Shaping a minibinder for a bacterial ACB domain

A phenylalanine stands out on the surface of our target, a bacterial ACB domain-containing protein. Its ring projects from a helix, with a loop methionine nearby and charged side chains around it.

Target sequence: MSLQEQFNQAQADSKNLSERPDNMTLLKIYALFKQGSSGDVTGERPGMTDFVARAKYDAWAGLKGTSQEEAQQQYVDLIEELKG

The starting design, a 93-residue minibinder: SEVVSEEDKEDVRELIRLLKKLLAAGILKEEEAIGISYLVEYLQEILAGELGEKELSEIVEGLYRFFKKDYANYSEDVEELLRVLERMRRRRQ

Predicted structure:
Amino acid sequence: MSLQEQFNQAQADSKNLSERPDNMTLLKIYALFKQGSSGDVTGERPGMTDFVARAKYDAWAGLKGTSQEEAQQQYVDLIEELKG
Amino acid sequence: SEVVSEEDKEDVRELIRLLKKLLAAGILKEEEAIGISYLVEYLQEILAGELGEKELSEIVEGLYRFFKKDYANYSEDVEELLRVLERMRRRRQ
């Protein structure tokens, strides 16, 4: 199975986890997905008054410079870990 | 200056305690809980001296508006959180 196929499968699996990950893990899942699918963060950093959007932006920005291939592999590994 | 006072740091420790308690209680929507968890990390960075007064002022205002709008009177813990936030806001005026 190619990395892209594994990445797509991991995304589907992430919606069916038996236990909800903690909130910081959910941000990591989101950030790795964005880096793997879109590359480095784009757009303006949200202000602190929109702290949900700010958190998502900052988590994604923390992966800046990680190749899409590397981010996809990390995403797959994280989802497999969470599946048990 | 940009330095966070010891009085504010004491209040930040109380904010962290209350926010963690509210997160554990499960009263927040998923996206809200994620954002609040992230703000707790920022508050810890303020205690560590890695972030300063500008960041604290923004966090205090954001938390106050959020809880005041949708969660006022929800529980005694939220009311206590709002009292801490109001105290901190008044020191900035």

All structures and outcomes here are computed, and none has been checked in the lab.

That phenylalanine is the target's F51, and the methionine is M48. The binder's helix 3 meets both, while its helix 2 runs across the site and also reaches the target's N23, L27 and D58. Each mutant makes one edit to the current lead, the best design so far, and is judged against it.

What happens with L23F, in binder helix 1?

Prediction: The mutant comes out far behind the starting design. The leucine only grazes the target's N23, and with phenylalanine the binder cannot be placed reliably. The ring may be too bulky, though so faint a contact explains little.

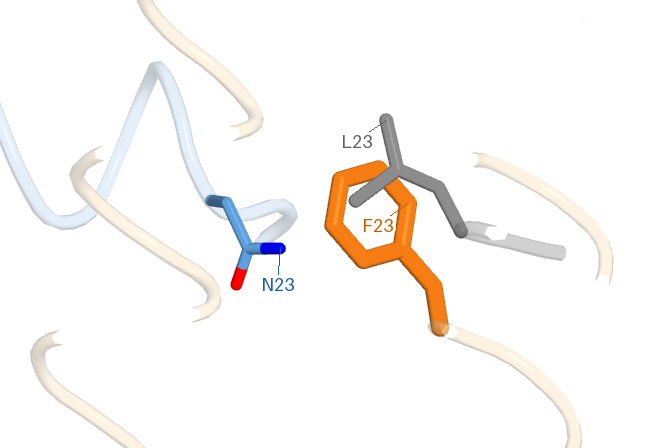
L23F beside the target's N23, with the old side chain in gray, the new one in orange and target residues in blue. The close-ups each come from a single predicted structure, whose polar contacts are dashed; the discussion ignores those that don't recur across predictions.

How does G35I, in helix 2, fare?

Prediction: It is expected to reduce affinity sharply. The glycine lies just within reach of the target's F51, V52 and A55, and the mutant has no dependable bound structure. A branched side chain probably keeps the helix from lying close to the target.

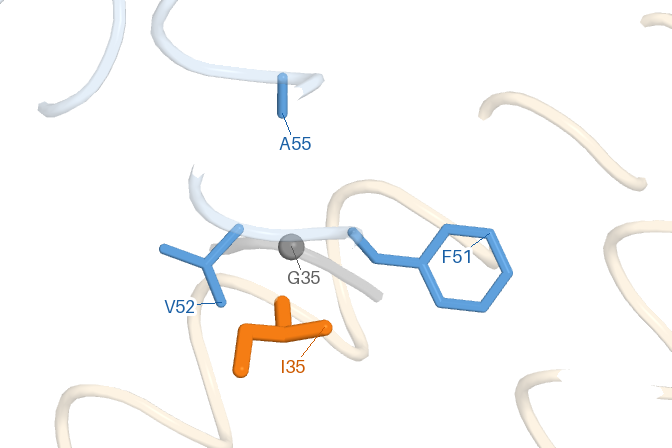
G35I with the target's F51, V52 and A55.

What does F66D do in helix 3?

Prediction: It makes a much poorer predicted binder. The binder's phenylalanine rests against the target's F51, and with aspartate no convincing complex emerges. A short, charged side chain is likely a poor partner for that greasy ring.

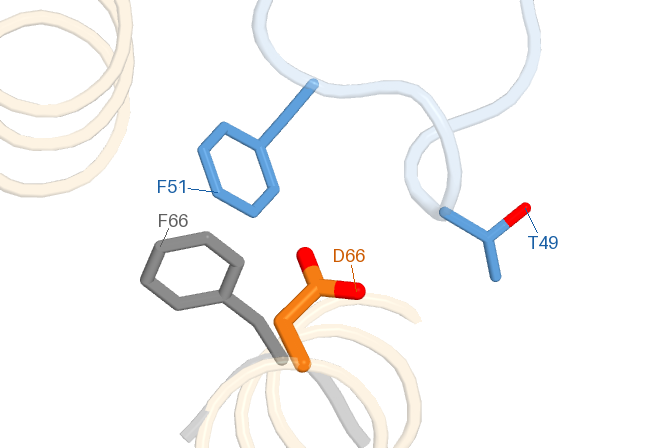
F66D, laid onto the earlier design's pose, with the target's T49 and F51.

What about G62A, one turn back along helix 3?

Prediction: This mutant is predicted to bind more tightly, and becomes the current lead. Glycine only brushes the target's T49 and F51, whereas alanine packs against its M48, which the binder's L39 no longer does. The added methyl plausibly fills a small gap, and alanine also tends to steady a helix.

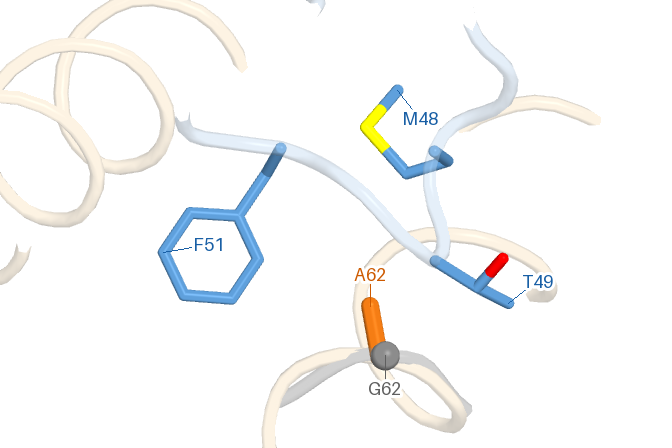
G62A with the target's M48, T49 and F51.

How does the same position take A62M?

Prediction: Modelled binding is much weaker, so alanine stays. Methionine reaches both M48 and F51 on the target, but the binder loses hydrogen bonds from Y38 to the target's D58 and from Y42 to its R45, along with I59's packing on M48. The gap seems to fit a methyl, with a long chain displacing its neighbours.

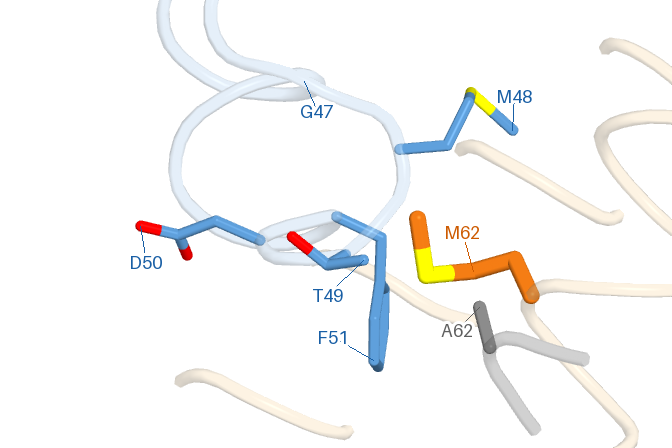
A62M with the target's G47 through F51.

What comes of E58Y, also in helix 3?

Prediction: It falls far behind the current lead. Tyrosine keeps glutamate's contact with the target's M48 and adds packing on its R54, but the binder's A62 comes off M48. Extra bulk, or the loss of a negative charge near an arginine, may be responsible.

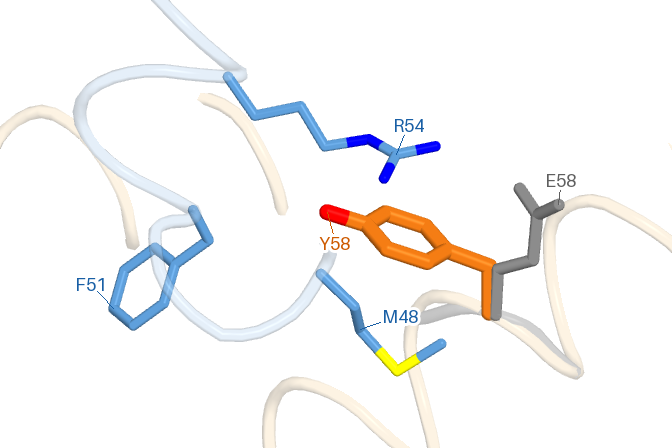
E58Y with the target's M48, F51 and R54, the old binder laid onto the new pose.

And E31Y, early in helix 2?

Prediction: A large drop in affinity is expected. A salt bridge to the target's K56 gives way to packing on its Y30 and K56. Among other shifts, the binder's E30 loses its salt bridge to the target's R20. The new packing apparently cannot repay the lost charge pairs.

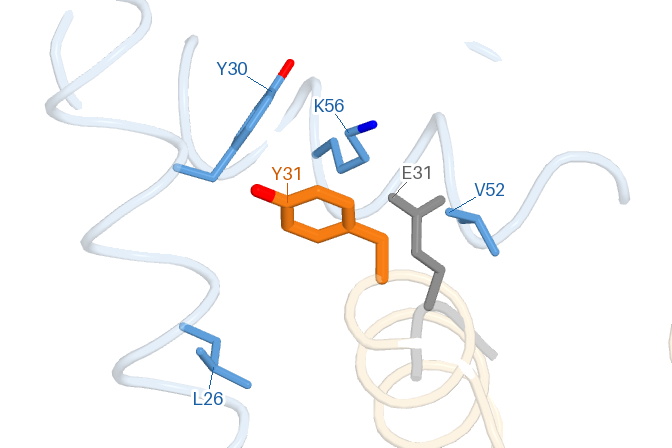
E31Y with the target's L26, Y30, V52 and K56.

Further along helix 2, what does E41M do?

Prediction: Expected affinity is about the same, and the edit is not kept. Glutamate lies against the target's M24, while methionine finds no lasting partner, which suggests that this contact contributes little.

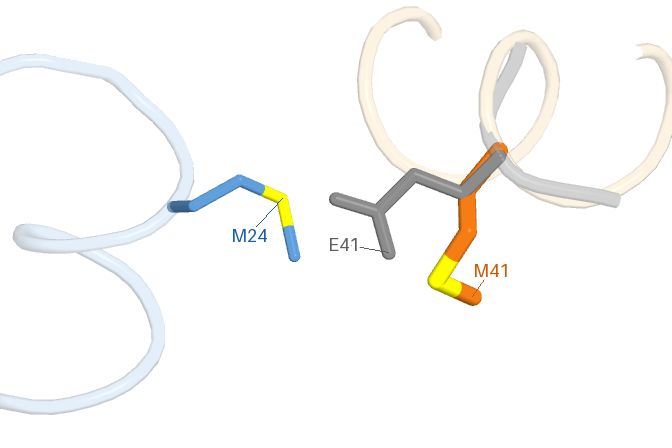
E41M with the target's M24.

How does L39Y, in helix 2, compare?

Prediction: It is a far poorer predicted binder. Leucine sits against the target's F51, and with tyrosine the binding arrangement becomes uncertain. There may be no room for a rigid ring with a polar tip.

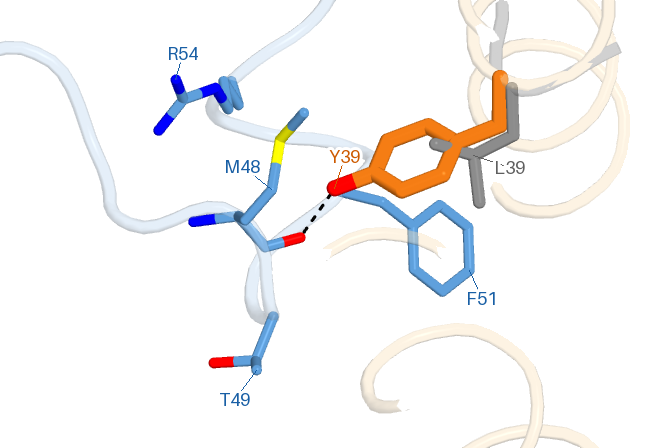
L39Y with the target's M48, T49, F51 and R54.

Back in helix 1, what about L23Q?

Prediction: The mutant is predicted to bind more weakly. Glutamine turns a glancing contact with the target's N23 into a hydrogen bond, so the contacts alone don't explain the loss. Since phenylalanine also falls behind here, leucine may best suit the binder's own packing.

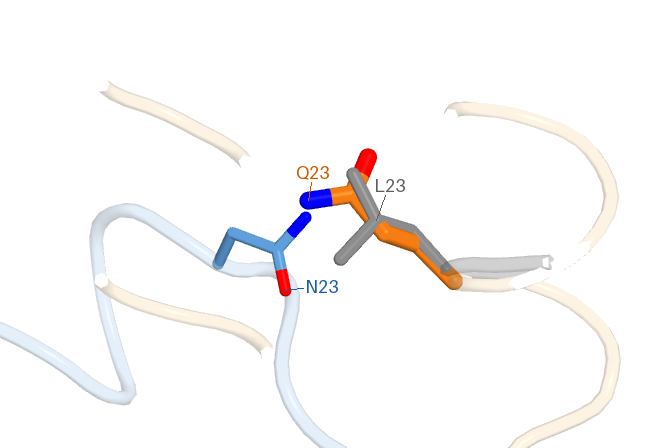
L23Q with the target's N23, the old binder laid onto the new pose.

What is the effect of Y38W, in the middle of helix 2?

Prediction: It is expected to enhance affinity, and joins G62A in the current lead. Tyrosine packs against the target's R54, A55 and D58 and hydrogen bonds to D58. Tryptophan gives up that bond, keeps the packing and extends to the target's L27 and M48, while the binder's E30 settles against R20. Broader nonpolar coverage probably outweighs the lost bond.

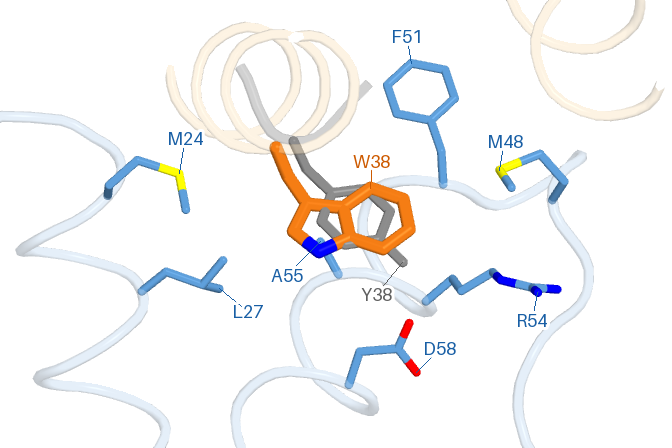
Y38W with target residues including L27, M48, R54, A55 and D58.

What does I34P do, a turn earlier?

Prediction: This one comes out behind. Isoleucine touches the target's N23, L26 and L27. Proline misses L26, and the binder's W38 slips off the target's M48, although its E30 gains a backbone hydrogen bond to R20. Proline's shorter reach and tendency to distort helices could both contribute.

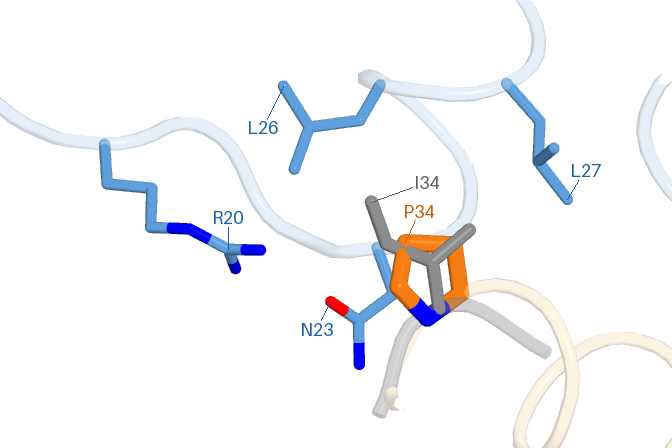
I34P with the target's R20, N23, L26 and L27.

How about E2N, in the loop at the binder's N-terminus?

Prediction: Modelled binding is essentially unchanged, and the current lead stands. Neither side chain holds a contact with the target. The binder's E30 stops packing against the target's R20, at no evident cost.

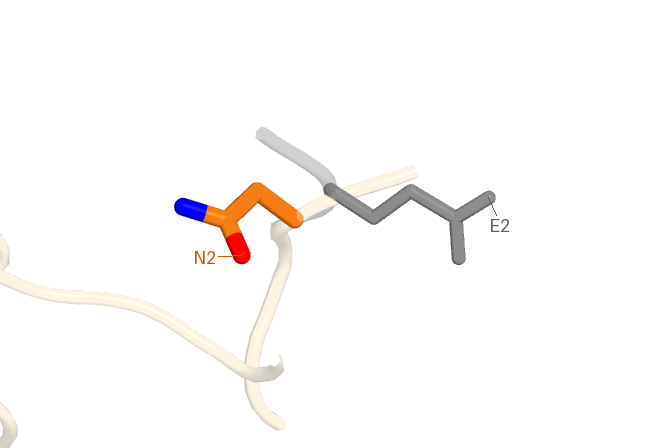
E2N, with no target residue close enough to draw.

Returning to helix 3, how does E58F do?

Prediction: It is expected to reduce affinity greatly. Glutamate lies against the target's M48, while the mutant yields no trustworthy placement. Tyrosine and phenylalanine both fare badly, so tyrosine's hydroxyl is unlikely to be the problem.

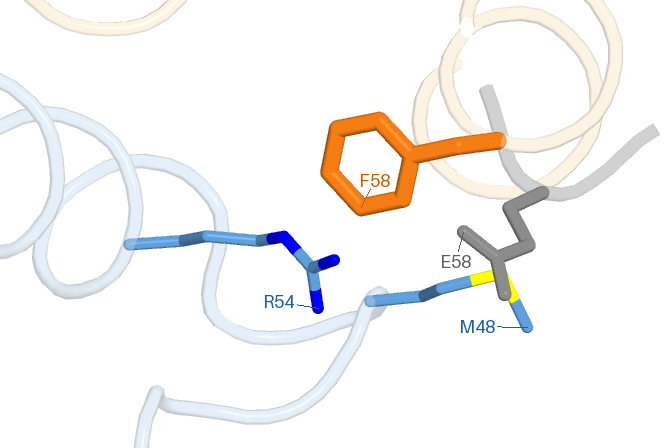
E58F with the target's M48 and R54.

What follows from L39M in helix 2?

Prediction: The mutant lands well behind the current lead. Methionine retains the target's F51 and adds M48, but the binder's W38 loses M48 and R54 while gaining M24, and its Y42 swaps a hydrogen bond with the target's R45 for one with D58. The longer chain may crowd the tryptophan.

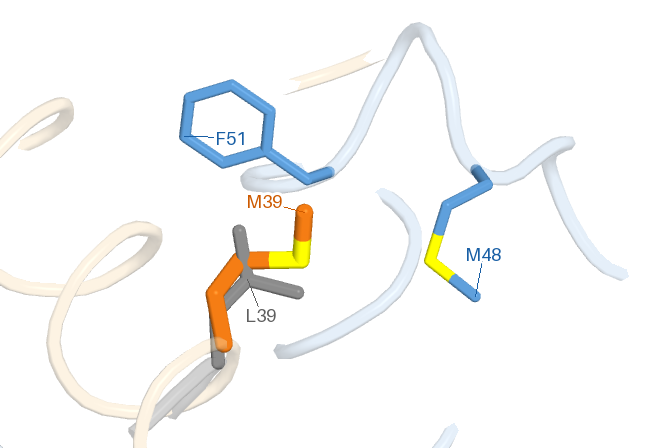
L39M with the target's M48 and F51.

Where does E58L rank?

Prediction: It is a poorer predicted binder. Leucine touches the target's M48 as glutamate does, but the binder's W38 loses M48, even as its Y42 gains a hydrogen bond to the target's D58. Every uncharged replacement tried here loses, the rings most heavily, suggesting that charge and size both matter.

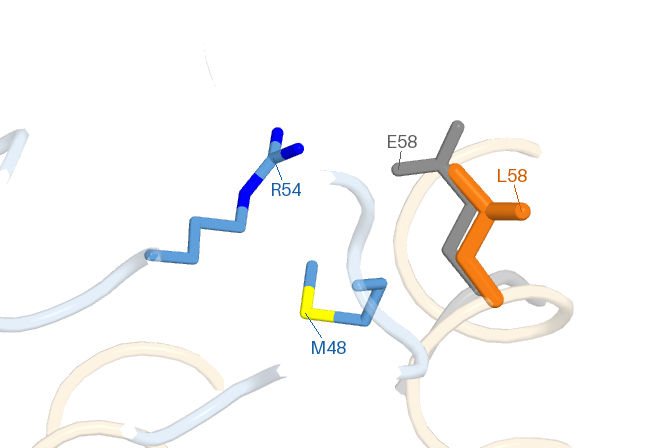
E58L with the target's M48 and R54.

What does L39Y do now that its neighbour is W38?

Prediction: Once again, much weaker binding is predicted. Replacing the leucine that meets the target's F51 leaves no well-defined complex. Together with L39M, this points to a space fitted closely to leucine.

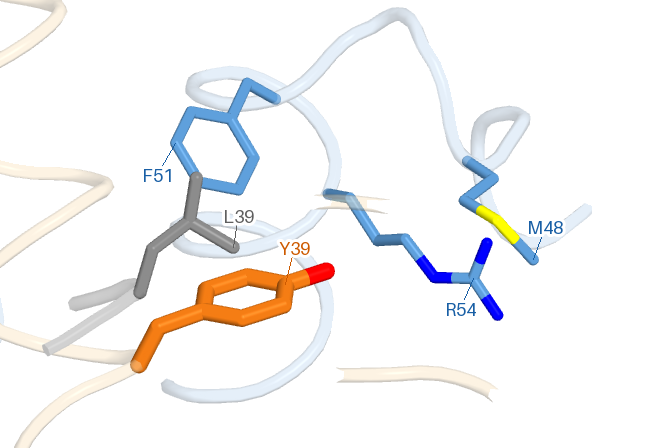
L39Y with the target's M48, F51 and R54.

What happens with Y42K, later in helix 2?

Prediction: It comes out far ahead and is carried into the current lead. Tyrosine hydrogen bonds to the target's R45 and leans on its M48, whereas lysine makes no persistent contact. Meanwhile, the binder's S37 and W38 both gain packing on the target's M24. Removing the ring may let the helix seat better, but the contacts don't fully explain so large a gain.

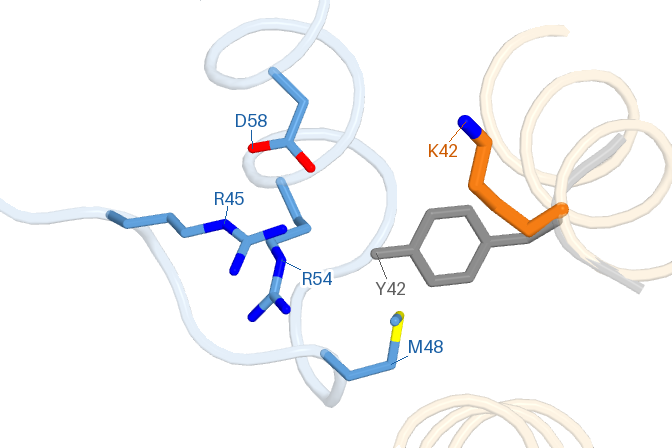
Y42K with the target's R45, M48, R54 and D58.

How does S37N, in the same helix, turn out?

Prediction: The edit is expected to reduce affinity, so serine stays. Both residues hydrogen bond to the target's N23 and pack against its N23 and M24, but with asparagine the binder's W38 loses M24. The larger side chain may nudge the tryptophan away.

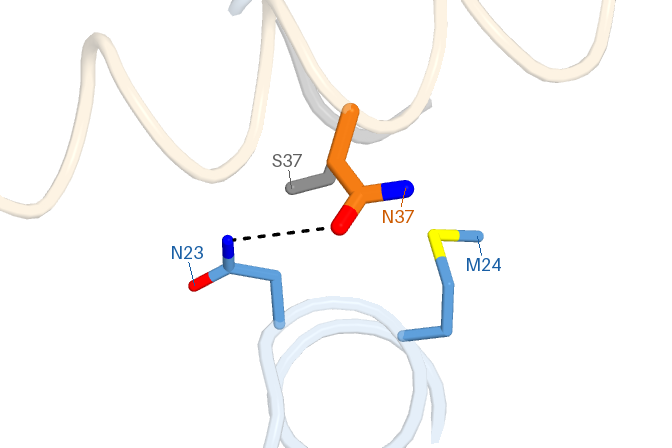
S37N with the target's N23 and M24.

The best design overall is G62A+Y38W+Y42K, a far better predicted binder than the start, with a confidently modelled interface.

Its sequence: SEVVSEEDKEDVRELIRLLKKLLAAGILKEEEAIGISWLVEKLQEILAGELGEKELSEIVEALYRFFKKDYANYSEDVEELLRVLERMRRRRQ

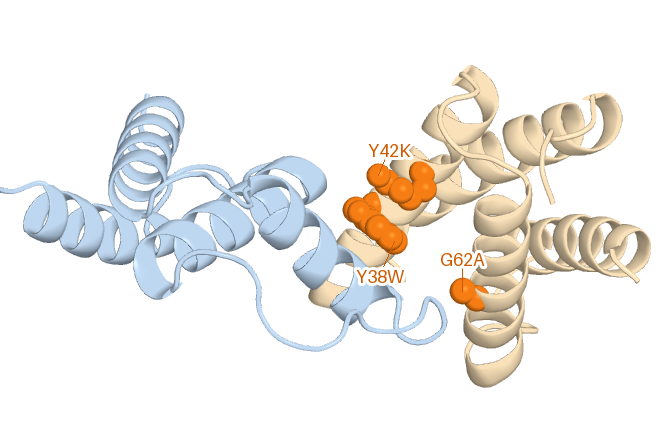
The whole final complex, with the target in pale blue, the binder in pale orange and the side chains of G62A+Y38W+Y42K as orange spheres.

So what does this target want? The predictions favor a closely fitted nonpolar surface around its F51 and M48. The binder's I36, L39 and F66 meet the ring, while I59 and a small alanine at 62 meet the methionine. Along helix 2, they favor isoleucine at 34, glycine at 35, serine at 37 and a broad tryptophan at 38, with lysine preferred to tyrosine at 42.

They also favor keeping the binder's glutamates at 30, 31 and 58, which pair with the target's R20, K56 and R54 in the final model, though position 30 is never varied. The edits at 2 and 41 make little difference. They disfavor proline at 34, aspartate at 66, replacing the leucines at 23 and 39, and bulk at 35, 58 or 62. On this surface, a side chain that gains a contact while displacing its neighbours usually makes a poorer predicted binder.